# Nanobody substitutions against an Aquimarina acylphosphatase

The target is an acylphosphatase from Aquimarina, possibly a single domain of it: MTKHYNITVKGIVQGVWYRKNTLEKAKQLNINGFVMNMPNGDVYVEAEGTSKQLNDLLEWCATGPEFAQVDTVSFEESHMKSFTDFEIRH

The starting nanobody, numbered sequentially along its chain, is: QVQLVESGGGLVQTGDSLRLSCAASGRTSSIRSMGWFRQAPGKERELVAAIILRNGVSYYADFAKGRFTISRDNAKNMLYLRMSSLKPEDTAVYYCAAVREDEISKRVEDYDYWGQGTQVTVSS

Here is the predicted structure of the unmutated complex.
């Protein structure tokens, strides 16, 4: 029942501790994957977990940490890469 | 090729509840997410709530949290907004909107289809 989501977060989302807070939230939800900043200003997440875990992460992403201004969160389902932890990538 | 028609607006009193409906027709299989926006006189159109149709993931603006509930009936191509504890500041034209992506968006320009709006007026 584990799925893989590719998540894109647009807005004022870099330089506001978004990646650190995503890592913390993913650990709380027991989600594996990674989060990174994109050159175009987006935050990008790949996450693996149950549908409930992933939907909870998506709902969190739409708000983000205190100083983020999230405009848009989108996702697509993709095949498993079988991550074993959650990390910040550069 | 998608039509959205809102209904359920009207004049109500402070503290009342109201349910808005939005019927989608046409090429509805292309719609992936929907939302409710509102526009009060002299103000910008703003997101009230949005929902991704296939998984039910939703988002609410701060003023709507705890008072409004967005929901959908995918089989009937209906979107709903249940509004409770209404206040005069909720007075606005409420719009149904749809997008062809699995996304939550606060941006008006991201939405592909719009309804004509339904007036909600909350008297004191």
């Amino acid at each position: 029942m584990t799925k893989h989501y590719n998540i894109t977060v647009k807005g004022i989302v870099q330089g506001v501790w978004y990646r650190k807070n995503t890592l913390e939230k993913a650990k709380q939800l027991n989600i594996n994957g990674f989060v990174m900043n994109m050159p175009n200003g987006d935050v990008y997440v790949e996450a693996e977990g149950t549908s409930k875990q992933l939907n909870d992460l998506l709902e969190w992403c739409a708000t983000g940490p205190e100083f983020a201004q999230v405009d848009t969160v989108s996702f697509e389902e993709s095949h498993m890469k079988s991550f074993t932890d959650f990390e910040i990538r550069h | 090729q998608v039509q959205l028609v809102e209904s359920g607006g009207g004049l109500v009193q402070t503290g009342d509840s109201l349910r808005l409906s939005c019927a989608a027709s046409g090429r509805t299989s292309s719609i992936r997410s929907m939302g409710w926006f509102r526009q009060a006189p002299g103000k910008e159109r703003e997101l009230v709530a949005a929902i991704i149709l296939r998984n039910g993931v939703s988002y609410y603006a701060d003023f709507a949290k705890g008072r409004f509930t967005i929901s959908r009936d995918n089989a009937k191509n209906m979107l709903y907004l249940r509004m409770s504890s209404l206040k005069p500041e909720d007075t606005a034209v409420y719009y149904c909107a749809a997008v062809r992506e699995d996304e939550i968006s606060k941006r008006v320009e991201d939405y592909d289809y719009w309804g004509q709006g339904t007036q909600v007026t909350v008297s004191s």

All structures and changes in binding described here are computed predictions, unconfirmed by measurement.

## I104->N

With I104->N in CDR3, the nanobody is expected to be a much weaker binder than the starting design. Its I104 makes a backbone-to-backbone hydrogen bond with V73, in a target strand, whereas the variant has no reliable docked structure. Asparagine has the same backbone groups, so the loss of a hydrophobic side chain is the likelier cause. The starting design remains the running best.

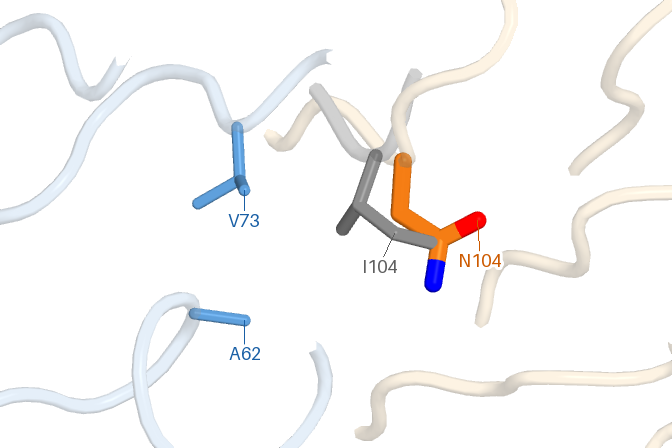
I104->N overlaid on the earlier pose near target A62 and V73, with the old side chain gray, the new one orange and target residues blue. Only one of the repeated predictions is pictured each time, with dashes for its possible hydrogen bonds; some don't hold up in repeat predictions, and the text doesn't count them.

## S58->Y

The CDR2 variant S58->Y is also expected to be a far weaker binder and is dropped. Serine only grazes E59 on a target helix, yet with tyrosine the complex cannot be modelled with confidence. So light a contact explains little, though the position may not tolerate a large ring.

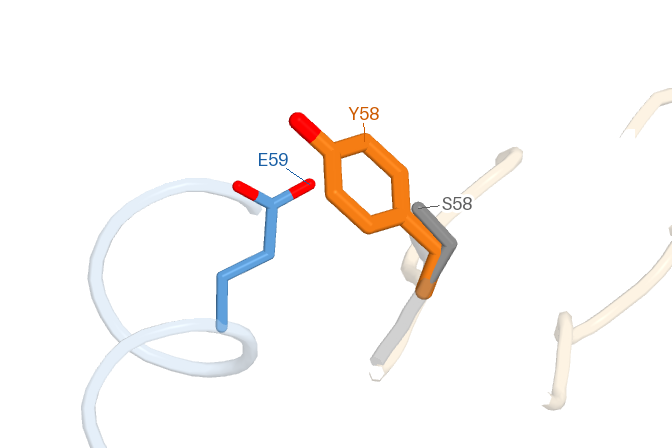
S58->Y overlaid on the earlier pose, beside target E59.

## S58->D

A much weaker binder is again expected from S58->D, so serine stays. No dependable pose emerges. Aspartate could repel target E59, but charge cannot account for the tyrosine result. Both variants would fit a position that needs a small, neutral side chain.

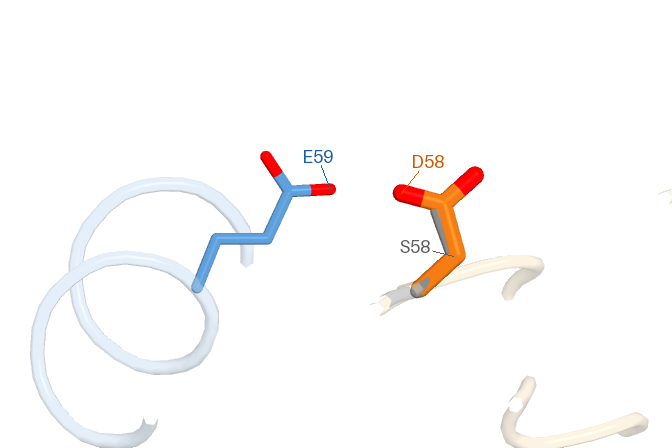
S58->D overlaid on the earlier pose, with target E59.

## K106->Y

Introducing K106->Y in CDR3 is expected to give a much weaker binder, and it is discarded. The lysine packs against target V70, hydrogen-bonds to its backbone and pairs backbone to backbone with D71. With tyrosine, the nanobody's placement becomes uncertain. A rigid ring is probably a poor replacement for a long, flexible chain with a charged tip.

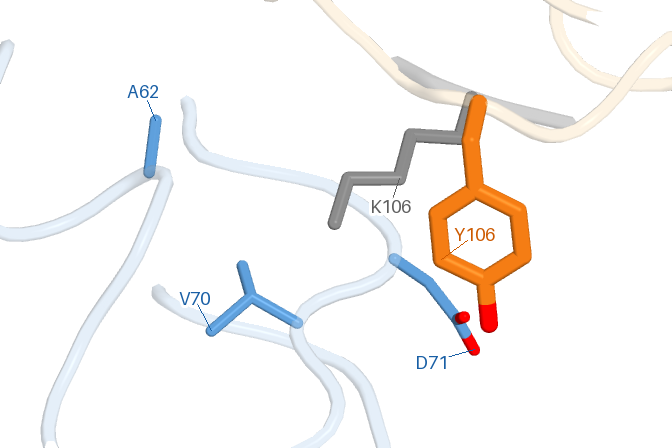
K106->Y overlaid on the earlier pose, among target A62, V70 and D71.

## S105->D

The neighbouring substitution S105->D is expected to make a far weaker binder and is not kept. Serine rests against target T72 and hydrogen-bonds to it, while the aspartate variant finds no convincing binding mode. A plausible cause is the new negative charge near target D71.

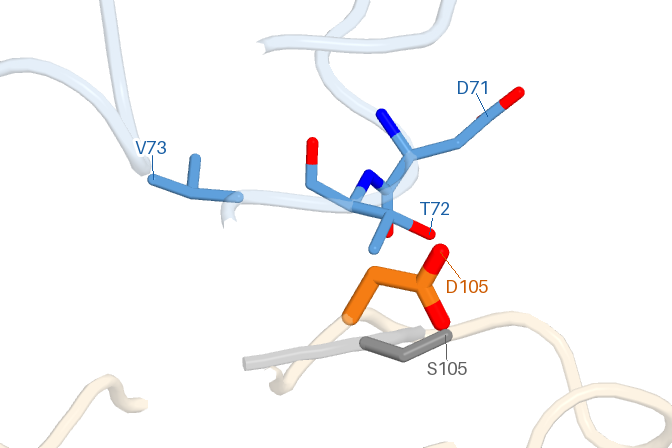
S105->D overlaid on the earlier pose, next to target D71, T72 and V73.

## D102->S

The CDR3 variant D102->S is expected to be a stronger binder and becomes the running best. Aspartate and serine both pack on target F75 and form a backbone-to-backbone hydrogen bond with it, so these contacts do not explain the gain. A small, neutral residue may be easier to accommodate beside an aromatic ring than a carboxylate, which prefers to stay hydrated.

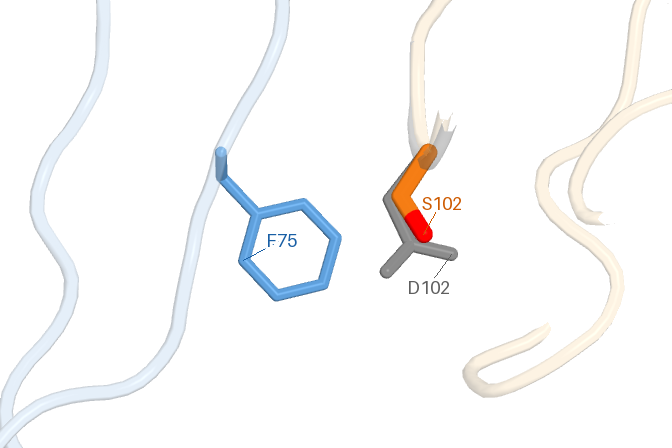
D102->S beside target F75.

## N55->A

Adding N55->A in CDR2 gives what is expected to be a weaker binder, so asparagine is retained. The nanobody's N55 hydrogen-bonds to the target's own N55, a helix residue, and packs against both it and F75. Alanine still touches F75 and bonds to target N55 through its backbone, but no longer packs against that residue. The longer amide side chain seems to fit this spot more fully.

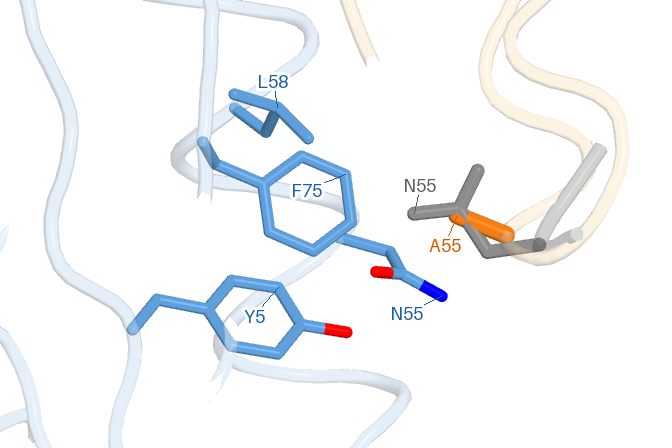
Nanobody N55->A with target Y5, N55, L58 and F75.

## D110->N

With D110->N in CDR3, the nanobody is expected to be about as strong a binder as the running best, which stays unchanged. Either side chain hydrogen-bonds to target T72, suggesting that this bond does not need a charge. Elsewhere, nanobody S105 gains a hydrogen bond to the backbone of target D71, while nanobody N55 loses its packing on F75.

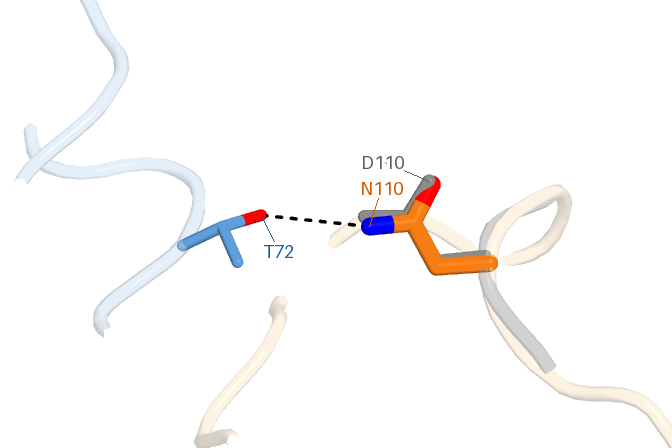
D110->N next to target T72.

## I52->D

The CDR2 substitution I52->D is expected to yield a much weaker binder and is set aside. Isoleucine packs against target F75, and with aspartate there is no trustworthy model of the complex. Pressing a carboxylate against this ring would probably cost both hydrophobic contact and hydration.

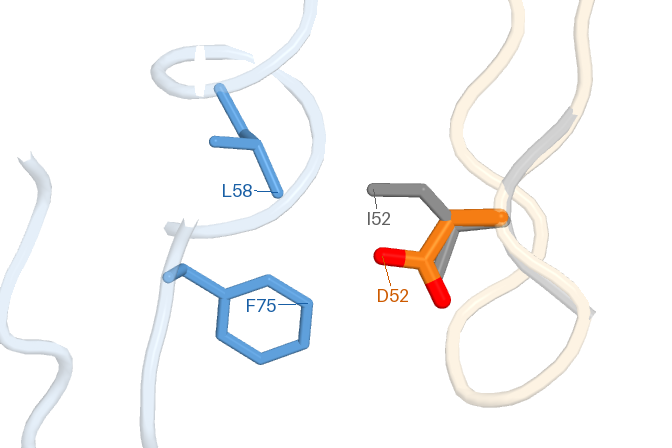
I52->D overlaid on the earlier pose, facing target L58 and F75.

## I52->Q

I52->Q, too, is expected to be a far weaker binder, so isoleucine stays. Glutamine carries no charge, yet the docking is again unreliable. Together, the two variants suggest that this contact with target F75 calls for a nonpolar side chain.

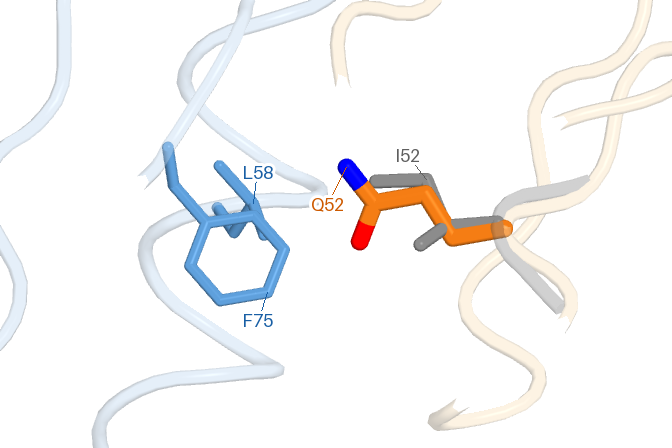
I52->Q overlaid on the earlier pose, near target L58 and F75.

## I104->R

A much weaker binder is expected from I104->R, which is left behind. In place of isoleucine's backbone pairing with target V73, the variant offers no well-defined arrangement. Long, charged arginine thus fares like short, neutral asparagine, which points to polarity as their shared liability.

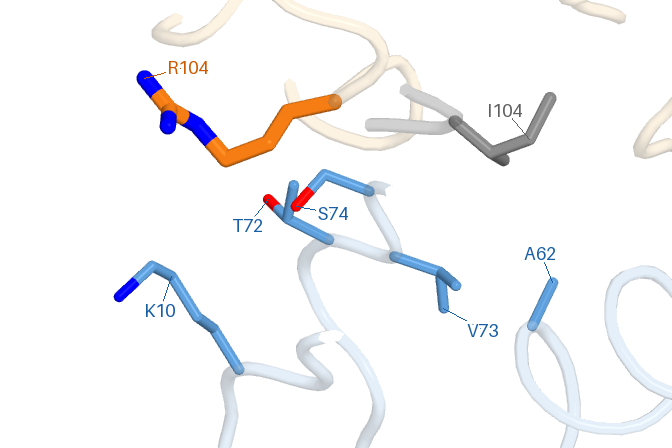
I104->R overlaid on the earlier pose, with target K10, A62, T72, V73 and S74.

## R54->V

The CDR2 variant R54->V is expected to be a stronger binder and, with S102 retained, becomes the running best. In the starting design, arginine packs on target F75 and forms a salt bridge with E77, but in the design carrying S102 it merely brushes E77. Valine packs on F75. A compact hydrophobic contact appears to be worth more here than a loosely engaged charge.

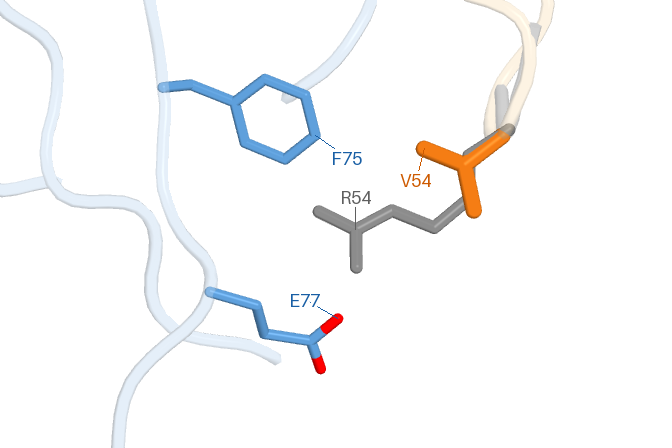
R54->V near target F75 and E77.

## K106->N

K106->N is expected to produce a much weaker binder and is not carried forward. Asparagine preserves the hydrogen bonds to the backbones of target V70 and D71, but packs on D71 instead of V70, and nanobody V54 loses its contact with F75. Those hydrogen bonds alone appear insufficient. Lysine's flexible reach, its positive charge or both may supply what asparagine and tyrosine lack.

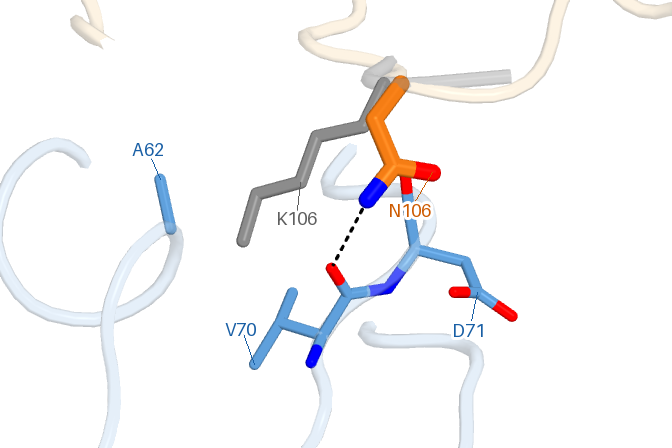
K106->N among target A62, V70 and D71.

## V99->G

With V99->G in CDR3, the nanobody is expected to be a stronger binder, and this substitution joins V54 and S102 in the running best. Neither valine nor glycine makes lasting contact with the target, but nanobody I104 now packs against A62 on the target helix. The effect is presumably indirect: glycine's small size and backbone freedom may let the loop settle more closely.

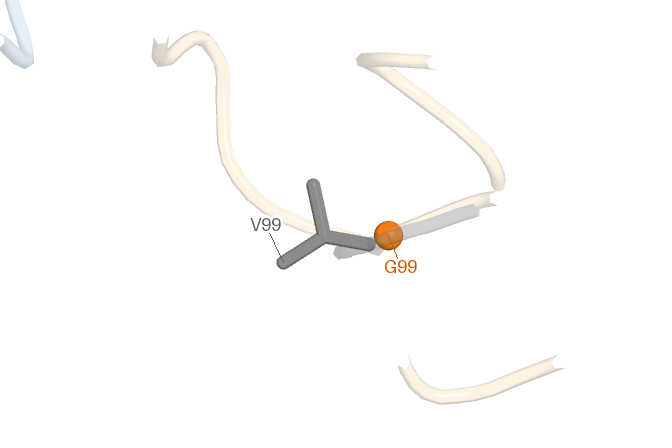
V99->G, with no target residue close enough to be drawn.

## I104->L

The I104->L variant is expected to be a binder of similar strength, and the running best keeps isoleucine. Leucine maintains the backbone pairing with target V73 but gives up the packing on A62, so that contact is unlikely to be the whole explanation for the gain from G99. Set against asparagine and arginine, leucine suggests that hydrophobic character matters more here than exact branching.

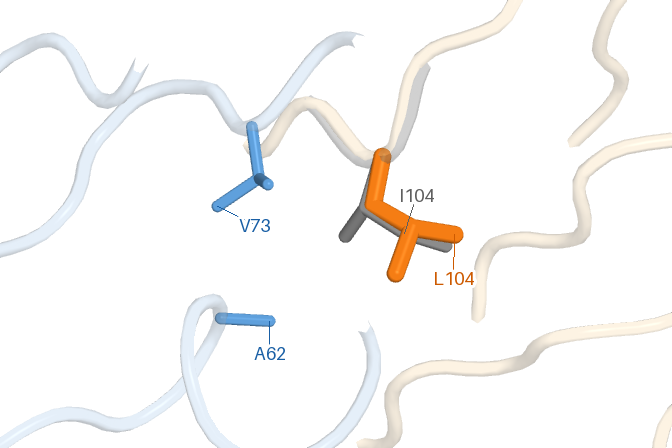
I104->L with target A62 and V73.

## S105->K

S105->K is expected to be neither a stronger nor a weaker binder and is not adopted. Lysine gives up serine's hydrogen bond and packing with target T72, only skimming D71 and T72. Nanobody S102 loses its backbone bond to F75, D110 loses its bond to T72, and E103 no longer packs on T72. In exchange, E103 packs on target V73 and K106 hydrogen-bonds to the backbone of A62, which may offset the losses.

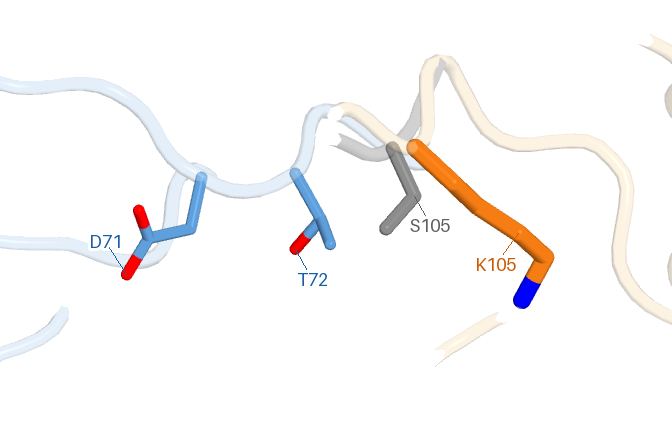
S105->K beside target D71 and T72.

## R107->E

The CDR3 charge reversal R107->E is expected to give a far weaker binder, so arginine remains. Both side chains pack against target D71, but glutamate brings its negative charge close to that aspartate. Because the packing survives, electrostatic repulsion is the likely cause.

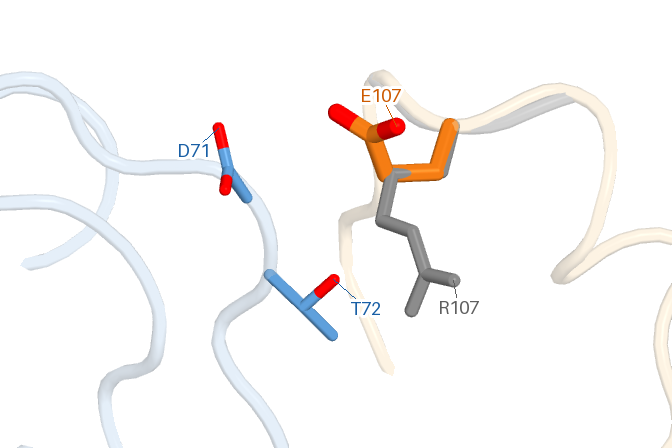
R107->E next to target D71 and T72.

## V54->E

With V54->E, the nanobody is expected to be a much weaker binder, and valine is kept. Glutamate forfeits the packing on target F75 and sits near the like charge of E77, while nanobody I104 loses contact with A62. Of the three residues seen at this position, the hydrophobic one does best and the acidic one appears least suited, consistent with an aromatic surface bordered by negative charge.

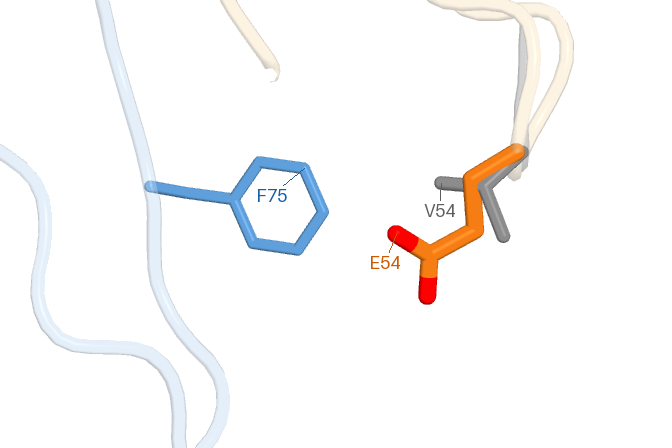
V54->E near target F75.

## S105->R

S105->R is expected to be a comparable binder, leaving the running best unchanged. Arginine lacks serine's contacts with target T72 and touches D71 only lightly. As with lysine, nanobody K106 gains a bond to the backbone of A62, while the bonds from S102 to F75 and from D110 to T72 disappear. Since both basic residues are tolerated, the aspartate result probably reflects its negative charge more than the loss of serine's hydroxyl.

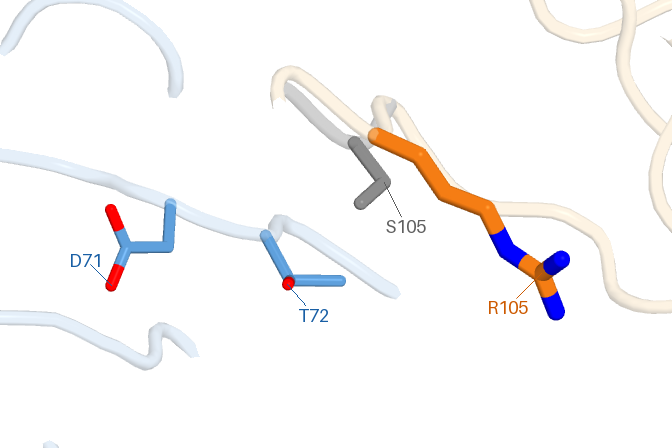
S105->R beside target D71 and T72.

## The resulting design

The best design overall carries R54->V/V99->G/D102->S. It is expected to be a much stronger binder than the starting nanobody, and its interface is modelled with confidence.

Its sequence is: QVQLVESGGGLVQTGDSLRLSCAASGRTSSIRSMGWFRQAPGKERELVAAIILVNGVSYYADFAKGRFTISRDNAKNMLYLRMSSLKPEDTAVYYCAAGRESEISKRVEDYDYWGQGTQVTVSS

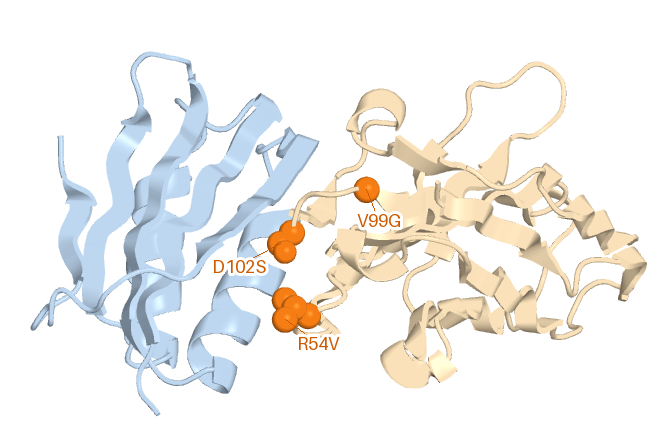
The whole final complex, with the target pale blue, the nanobody pale orange and the side chains that differ from the start as orange spheres.

## What this target wants from a binder

The predictions favor a CDR3 that runs along the target strand from V70 to F75, with nanobody positions 102, 104 and 106 pairing through their backbones with F75, V73 and D71. Their side chains matter too: small, neutral serine at 102, hydrophobic isoleucine or leucine at 104, and lysine at 106. Arginine suits position 107, against target D71. Position 105 accepts serine or a basic residue, and 110 accepts aspartate or asparagine as a partner for target T72. Glycine at 99 is favored without directly engaging the target.

In CDR2, the predictions favor hydrophobic I52 and V54 against target F75, asparagine at 55 against the target's N55 and F75, and serine at 58. Nanobody V57 and Y59 cover the target helix from N55 to A62, though neither is varied here.

The substitutions to avoid, on these predictions, are acidic residues at nanobody positions 54, 58, 105 and 107, near the target's E77, E59 and D71, and polar or charged residues at 52 and 104. Tyrosine at 58, tyrosine or asparagine at 106, and alanine at 55 are also disfavored.